# Tuning a minibinder against a DUF503 protein

The starting design was a 67-residue minibinder that laid its second and third helices against a DUF503 domain-containing protein from Chloroflexota. Every structure and change in binding described here was computed, not measured.

Target sequence: MIIGALELDLYLPEVRSLKEKRSVLKSLLARLRNTFNVAAAEVDKQDVWQSAVIGVATVTNSTRHADQIMNNAIHWIEDNYPQLMIVNHTSEIIS

Starting binder: NSKEKYEEFKKKFSGEDAEFALRQFKKYKKYLEKYKENGEITAEEVDEELIDFFEVMDEAIEKKLNQ

On binder helix 2, Phe20 rested against the target's Ile74, Ile86 and His89, while Arg23, Gln24 and Lys27 gathered around target Glu78. Further along, Tyr28 touched target Pro13 and Met85, and Tyr31 reached the target loops carrying Glu14, Pro82 and Gln83. Helix 3 faced the target's strands, setting Phe53, Val56, Met57 and Ala60 against target Tyr11, Met85 and Val87, with Lys64 hydrogen-bonded to target Asn88.

Each round mutated the incumbent, meaning the best design so far, and was judged against it.

## Round 1: Y35K

The first mutation was Y35K, and predicted binding improved greatly. Tyr35, on binder helix 2, had made no lasting contact with the target, whereas lysine formed a salt bridge with target Glu14. A flexible, positive side chain apparently put an idle position to use beside an acidic loop. This variant became the incumbent.

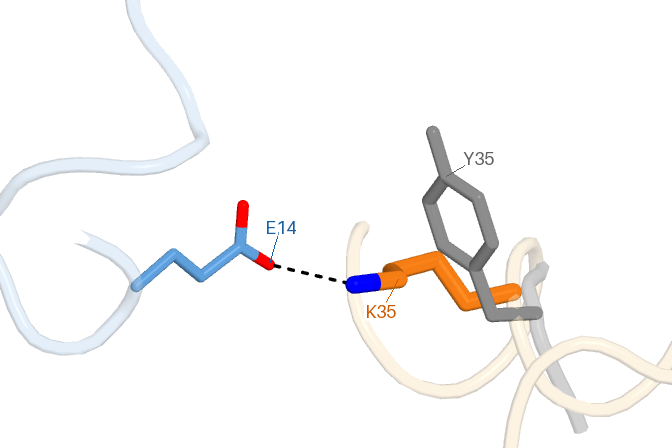
Y35K beside target Glu14, with the old side chain in gray, the new one in orange and the target in blue. Only one of the repeated predictions is pictured each time, with dashes for its possible hydrogen bonds; only those that persist from model to model count as bonds in the text.

## Round 2: Y31S

Carrying Y31S, the binder was predicted to attach less firmly. Its Tyr31 had hydrogen-bonded to target Glu14 and lain against that residue, Pro82 and Gln83. Serine kept none of this. The pose also shifted, and binder Lys27 replaced Arg23 as the salt-bridge partner of target Glu78. The ring probably helped seat helix 2, and it stayed.

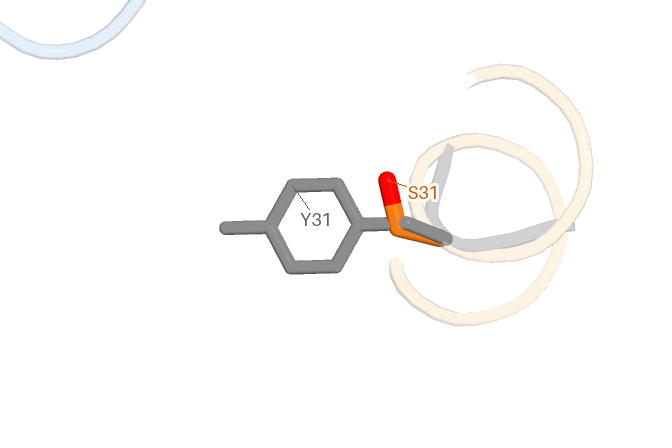
Y31S, with the old binder laid onto the new pose and no target residue near enough to draw.

## Round 3: Y28F/M57F

The binder was changed by Y28F/M57F, and weaker predicted binding followed. Phe28 touched target Pro13 and Met85, as tyrosine had. On helix 3, Phe57 reached target Met85 as well as Val87, but binder Ala60 lost its hold on Val87. Either the missing hydroxyl or the added bulk could have been responsible, and neither mutation was kept.

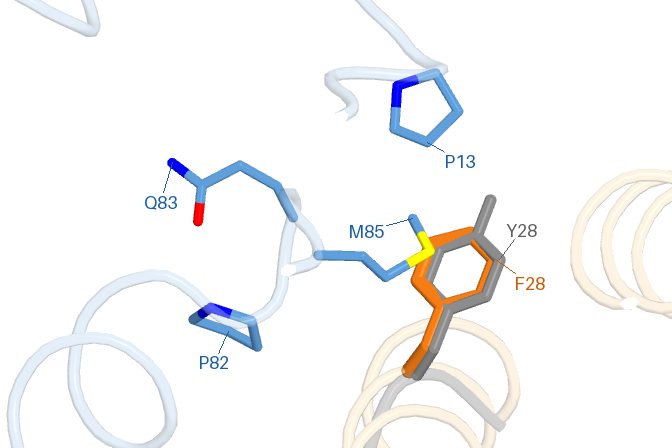
Y28F with target Pro13, Pro82, Gln83 and Met85.

## Round 4: F20S

With F20S, computed binding improved. The binder gave up the ring's contacts with target Ile74, Ile86 and His89 for a hydrogen bond from serine to target Glu78. Its neighbours adjusted: Arg23 settled against Glu78, Gln24 lost its hydrogen bond to it, and Lys27 moved over to target Asp79. A small polar residue may suit the edge of this acidic helix better than a bulky ring. Ser20 joined Lys35 in the incumbent.

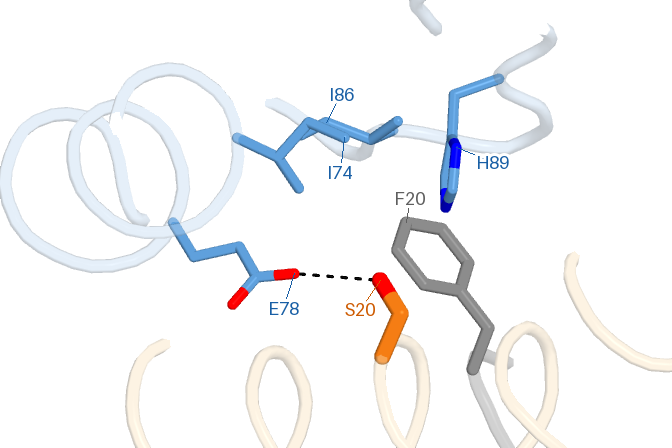
F20S with target Ile74, Glu78, Ile86 and His89.

## Round 5: Q24M

Bearing Q24M, the binder was expected to hold less tightly. Its Gln24 had hydrogen-bonded to the backbone of target Ile86. Methionine still lay against target Glu78 and Ile86 and added Met85, but could not replace that bond, and binder Val56 and Met57 lost touch with Met85. The new packing seemed a poor trade, so Gln24 remained.

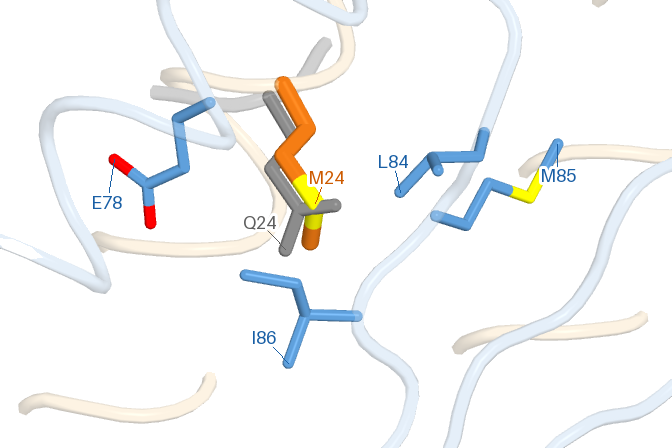
Q24M with target Glu78, Leu84, Met85 and Ile86.

## Round 6: S20H/R23L

The binder next received S20H/R23L, and the result was a steep fall in predicted binding. His20 preserved the hydrogen bond to target Glu78 and added packing there and on Ile86. Leu23, however, only grazed Glu78, losing arginine's salt bridge and its contact with target His75. The lost charge pair was a likely cause, though histidine's bulk could not be excluded. Both mutations were dropped.

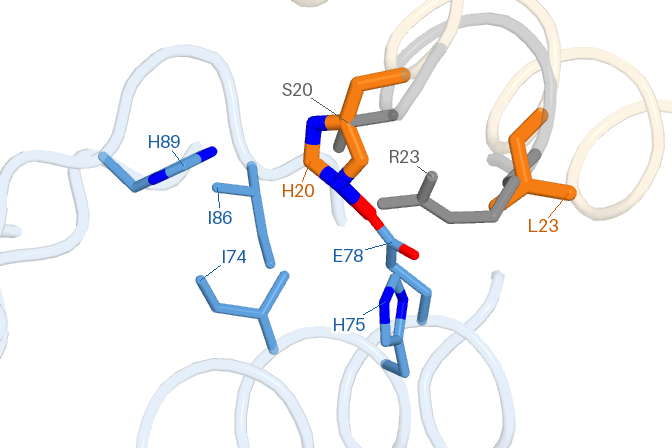
S20H/R23L with target Ile74, His75, Glu78, Ile86 and His89.

## Round 7: K27D

For K27D, modelled binding worsened sharply. Binder Lys27 had formed a salt bridge with target Asp79, and aspartate put a negative charge beside that same carboxylate, presumably turning attraction into repulsion. Binder Arg23 also lost its packing against the target helix. The incumbent stood.

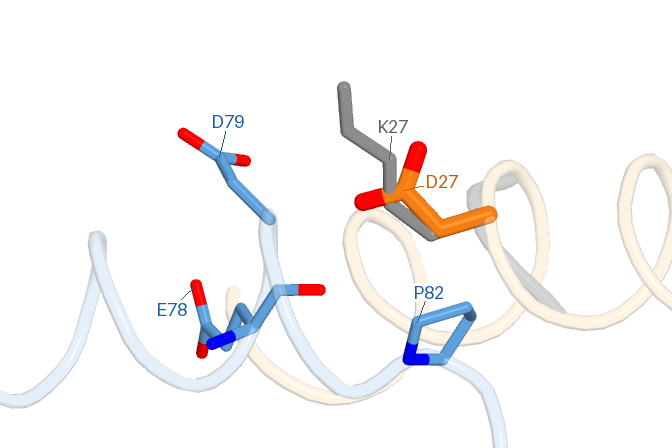
K27D with target Glu78, Asp79 and Pro82.

## Round 8: M57F

Carrying M57F alone, the binder was predicted to attach about as firmly as before. Met57 had touched target Met85, and phenylalanine extended that to Ile86 and Val87 without evident benefit, so methionine stayed. This hinted that Y28F had been the costly half of round 3, although the incumbent had changed since then.

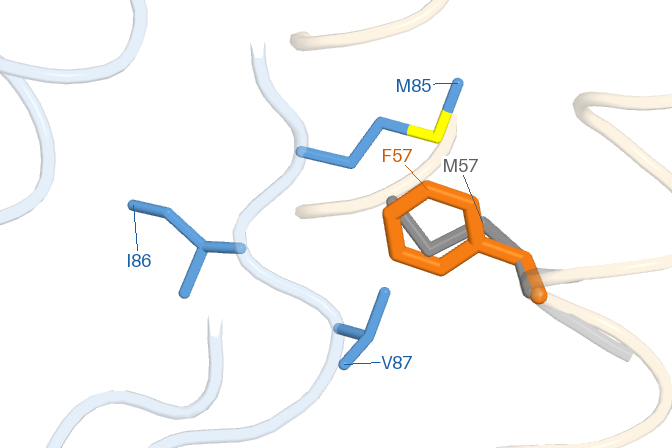
M57F with target Met85, Ile86 and Val87.

## Round 9: A60L

Helix 3 was altered by A60L, and a large loss of predicted binding followed. Both side chains met target Val87, but with leucine, binder Val56 came away from target Met85, and Arg23 lost packing on target His75 and Glu78. The larger residue may have wedged a close-fitting interface apart. Ala60 was retained.

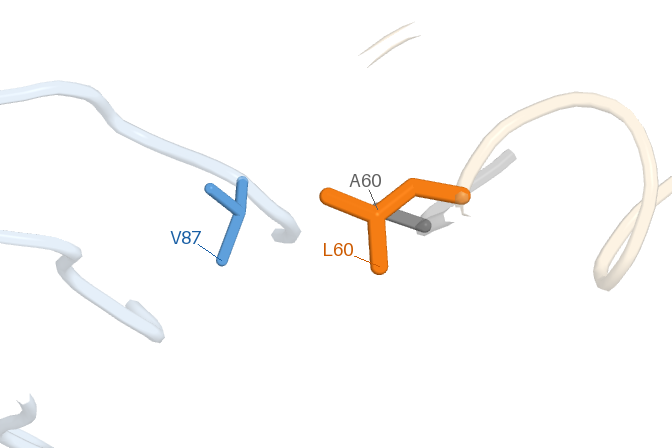
A60L with target Val87.

## Round 10: V56W

When the mutation was V56W, computed binding deteriorated badly. Binder Val56 had spanned target Tyr11 and Met85, while tryptophan met only Tyr11. Compact valine probably fitted a space on the strands that the broad indole could not, and it was kept.

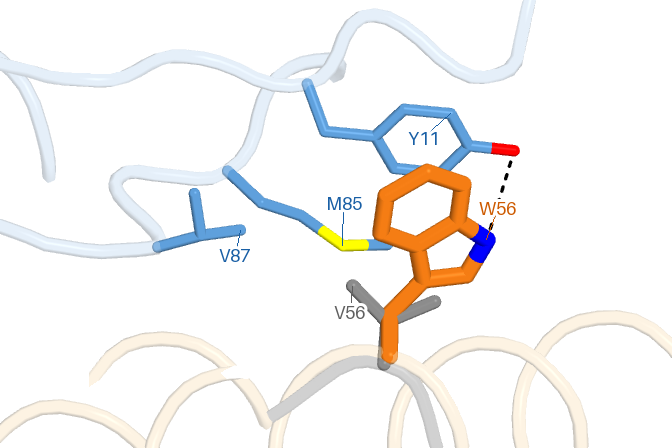
V56W with target Tyr11, Met85 and Val87.

## Round 11: R23Q/K35N

With R23Q/K35N, the binder was expected to grip far less firmly. Gln23 made no stable contact and Asn35 merely brushed target Glu14, so both positions lost their salt bridges. Binder Ser20 also lost its bond to target Glu78, and a new bridge from Lys27 to Glu78 evidently did not compensate. The cost could not be divided between the two mutations, and both were discarded.

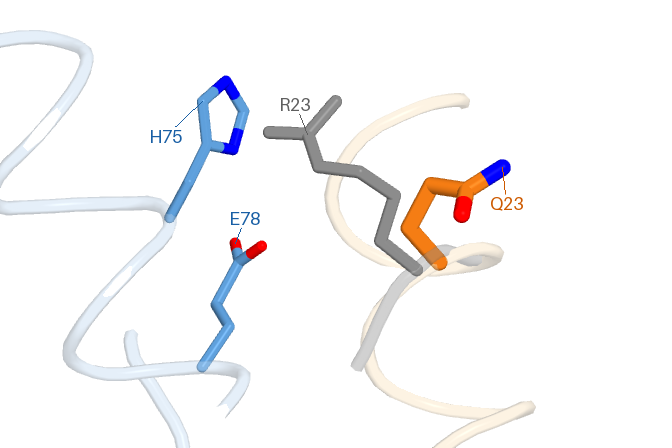
R23Q with target His75 and Glu78.

## Round 12: A60E

The binder was given A60E, and predicted binding declined. Glutamate touched target Val87 just as alanine had, so the contacts did not explain the loss. One possibility was the cost of stripping water from a charge beside a nonpolar side chain. Alanine stayed again.

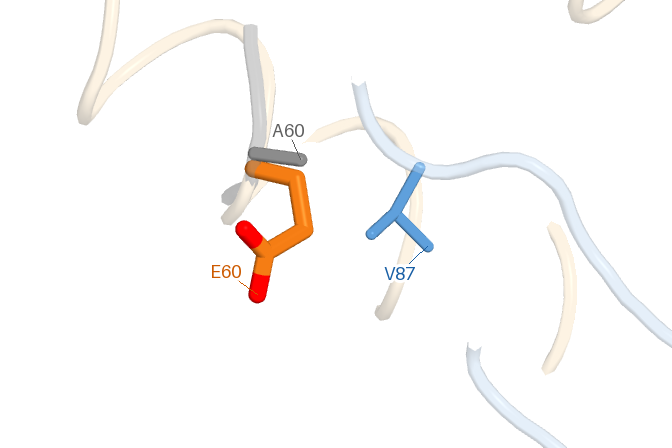
A60E with target Val87.

## Round 13: K27N/Y28R

Next came K27N/Y28R, and modelled binding improved. Asn27 exchanged lysine's salt bridge for hydrogen bonds to target Asp79 and the backbone of Glu78. Binder Tyr28 had by now only skimmed target Pro13 and Pro82, whereas arginine formed a salt bridge with target Glu14 and a hydrogen bond to the Pro82 backbone. Either mutation could have contributed, and both entered the incumbent.

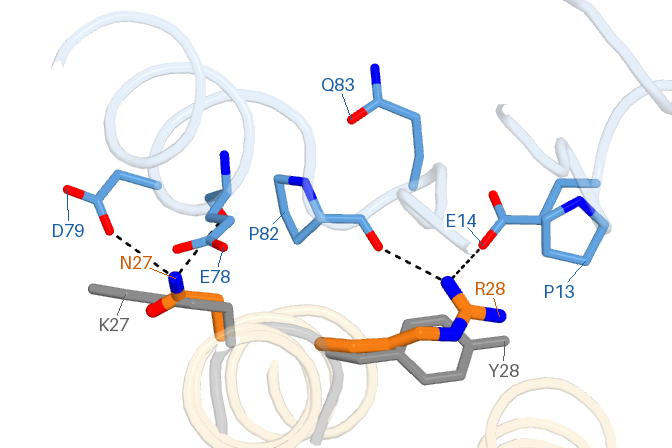
K27N/Y28R with target Pro13, Glu14, Glu78, Asp79, Pro82 and Gln83.

## Round 14: R28F

Carrying R28F, the binder was predicted to attach more weakly. Phenylalanine, with no charge or side-chain hydrogen-bond donor, lost both of arginine's links and scarcely reached target Pro82. Because Asn27 was unchanged, this suggested that Arg28 mattered in its own right, and it stayed.

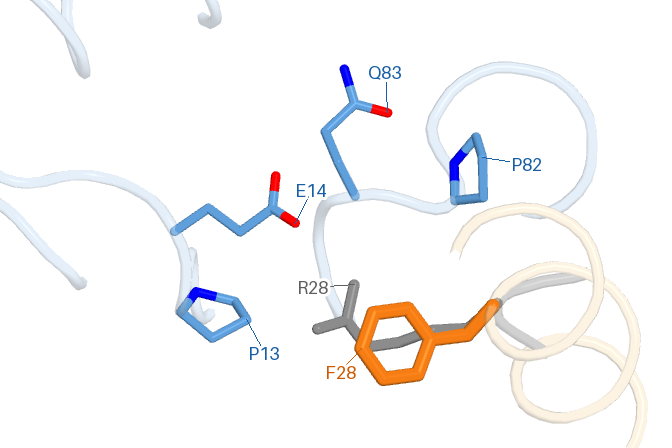
R28F with target Pro13, Glu14, Pro82 and Gln83.

## Round 15: R28Q

The same position was changed by R28Q, and weaker computed binding followed. Glutamine made only glancing contact with target Pro82 and Met85. Polarity alone was apparently no substitute for arginine's reach and charge, so the incumbent held.

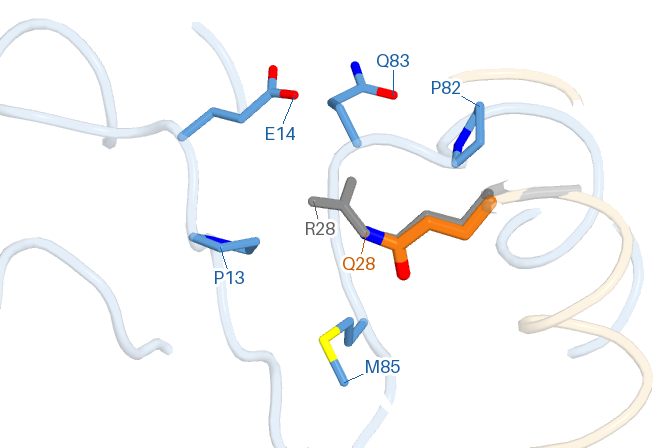
R28Q with target Pro13, Glu14, Pro82, Gln83 and Met85.

## Round 16: F53W

With F53W, predicted binding worsened greatly. Either ring on binder helix 3 lay against target Met85, so the contacts offered no explanation. Tryptophan may simply have been too large for the site, and Phe53 was kept.

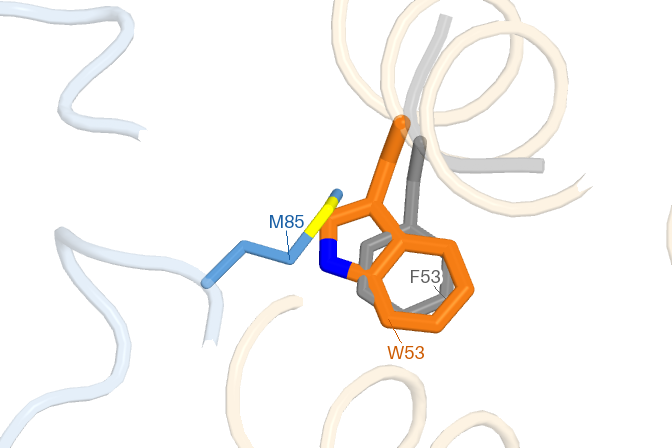
F53W with target Met85.

## The best design and what this target wants

The best design came from round 13. It carried F20S/K27N/Y28R/Y35K and was predicted to bind far better than the start, with a confidently modelled interface.

Final binder: NSKEKYEEFKKKFSGEDAESALRQFKNRKKYLEKKKENGEITAEEVDEELIDFFEVMDEAIEKKLNQ

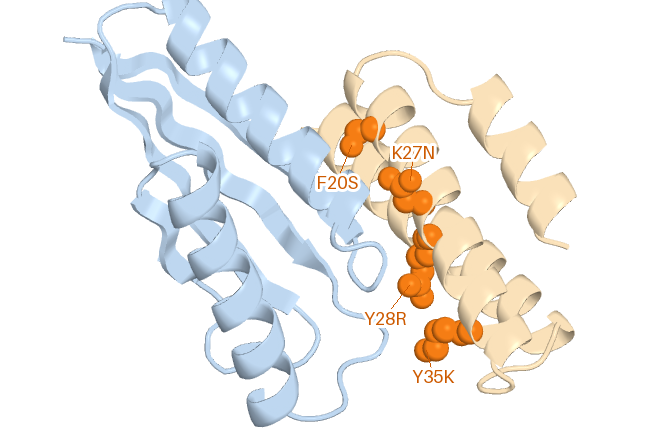
The final complex, with the target in pale blue, the binder in pale orange and the side chains of F20S/K27N/Y28R/Y35K as orange spheres.

On binder helix 2, the predictions favor positive charges and hydrogen-bond donors facing the target's acidic residues. Lys35 and Arg28 pair with target Glu14, while Tyr31 covers the loops around it. Arg23 and a small, polar Ser20 engage target Glu78. Asn27, in company with Arg28, suits target Asp79, and Gln24 supplies an amide for the backbone of target Ile86.

On helix 3, they favor nonpolar side chains that fit the target's strands: Phe53 and Met57 on target Met85, a compact Val56 on target Tyr11 and Met85, and a tiny Ala60 on target Val87. Position 57 also tolerates phenylalanine. Beyond this patch, binder Lys64 hydrogen-bonds to target Asn88 and the His89 backbone, though it was never varied.

The predictions argue against acidic residues at binder positions 27 and 60, extra bulk at 53, 56 or 60, and replacements that strip away the polar contacts at 23, 24, 28, 31 and 35.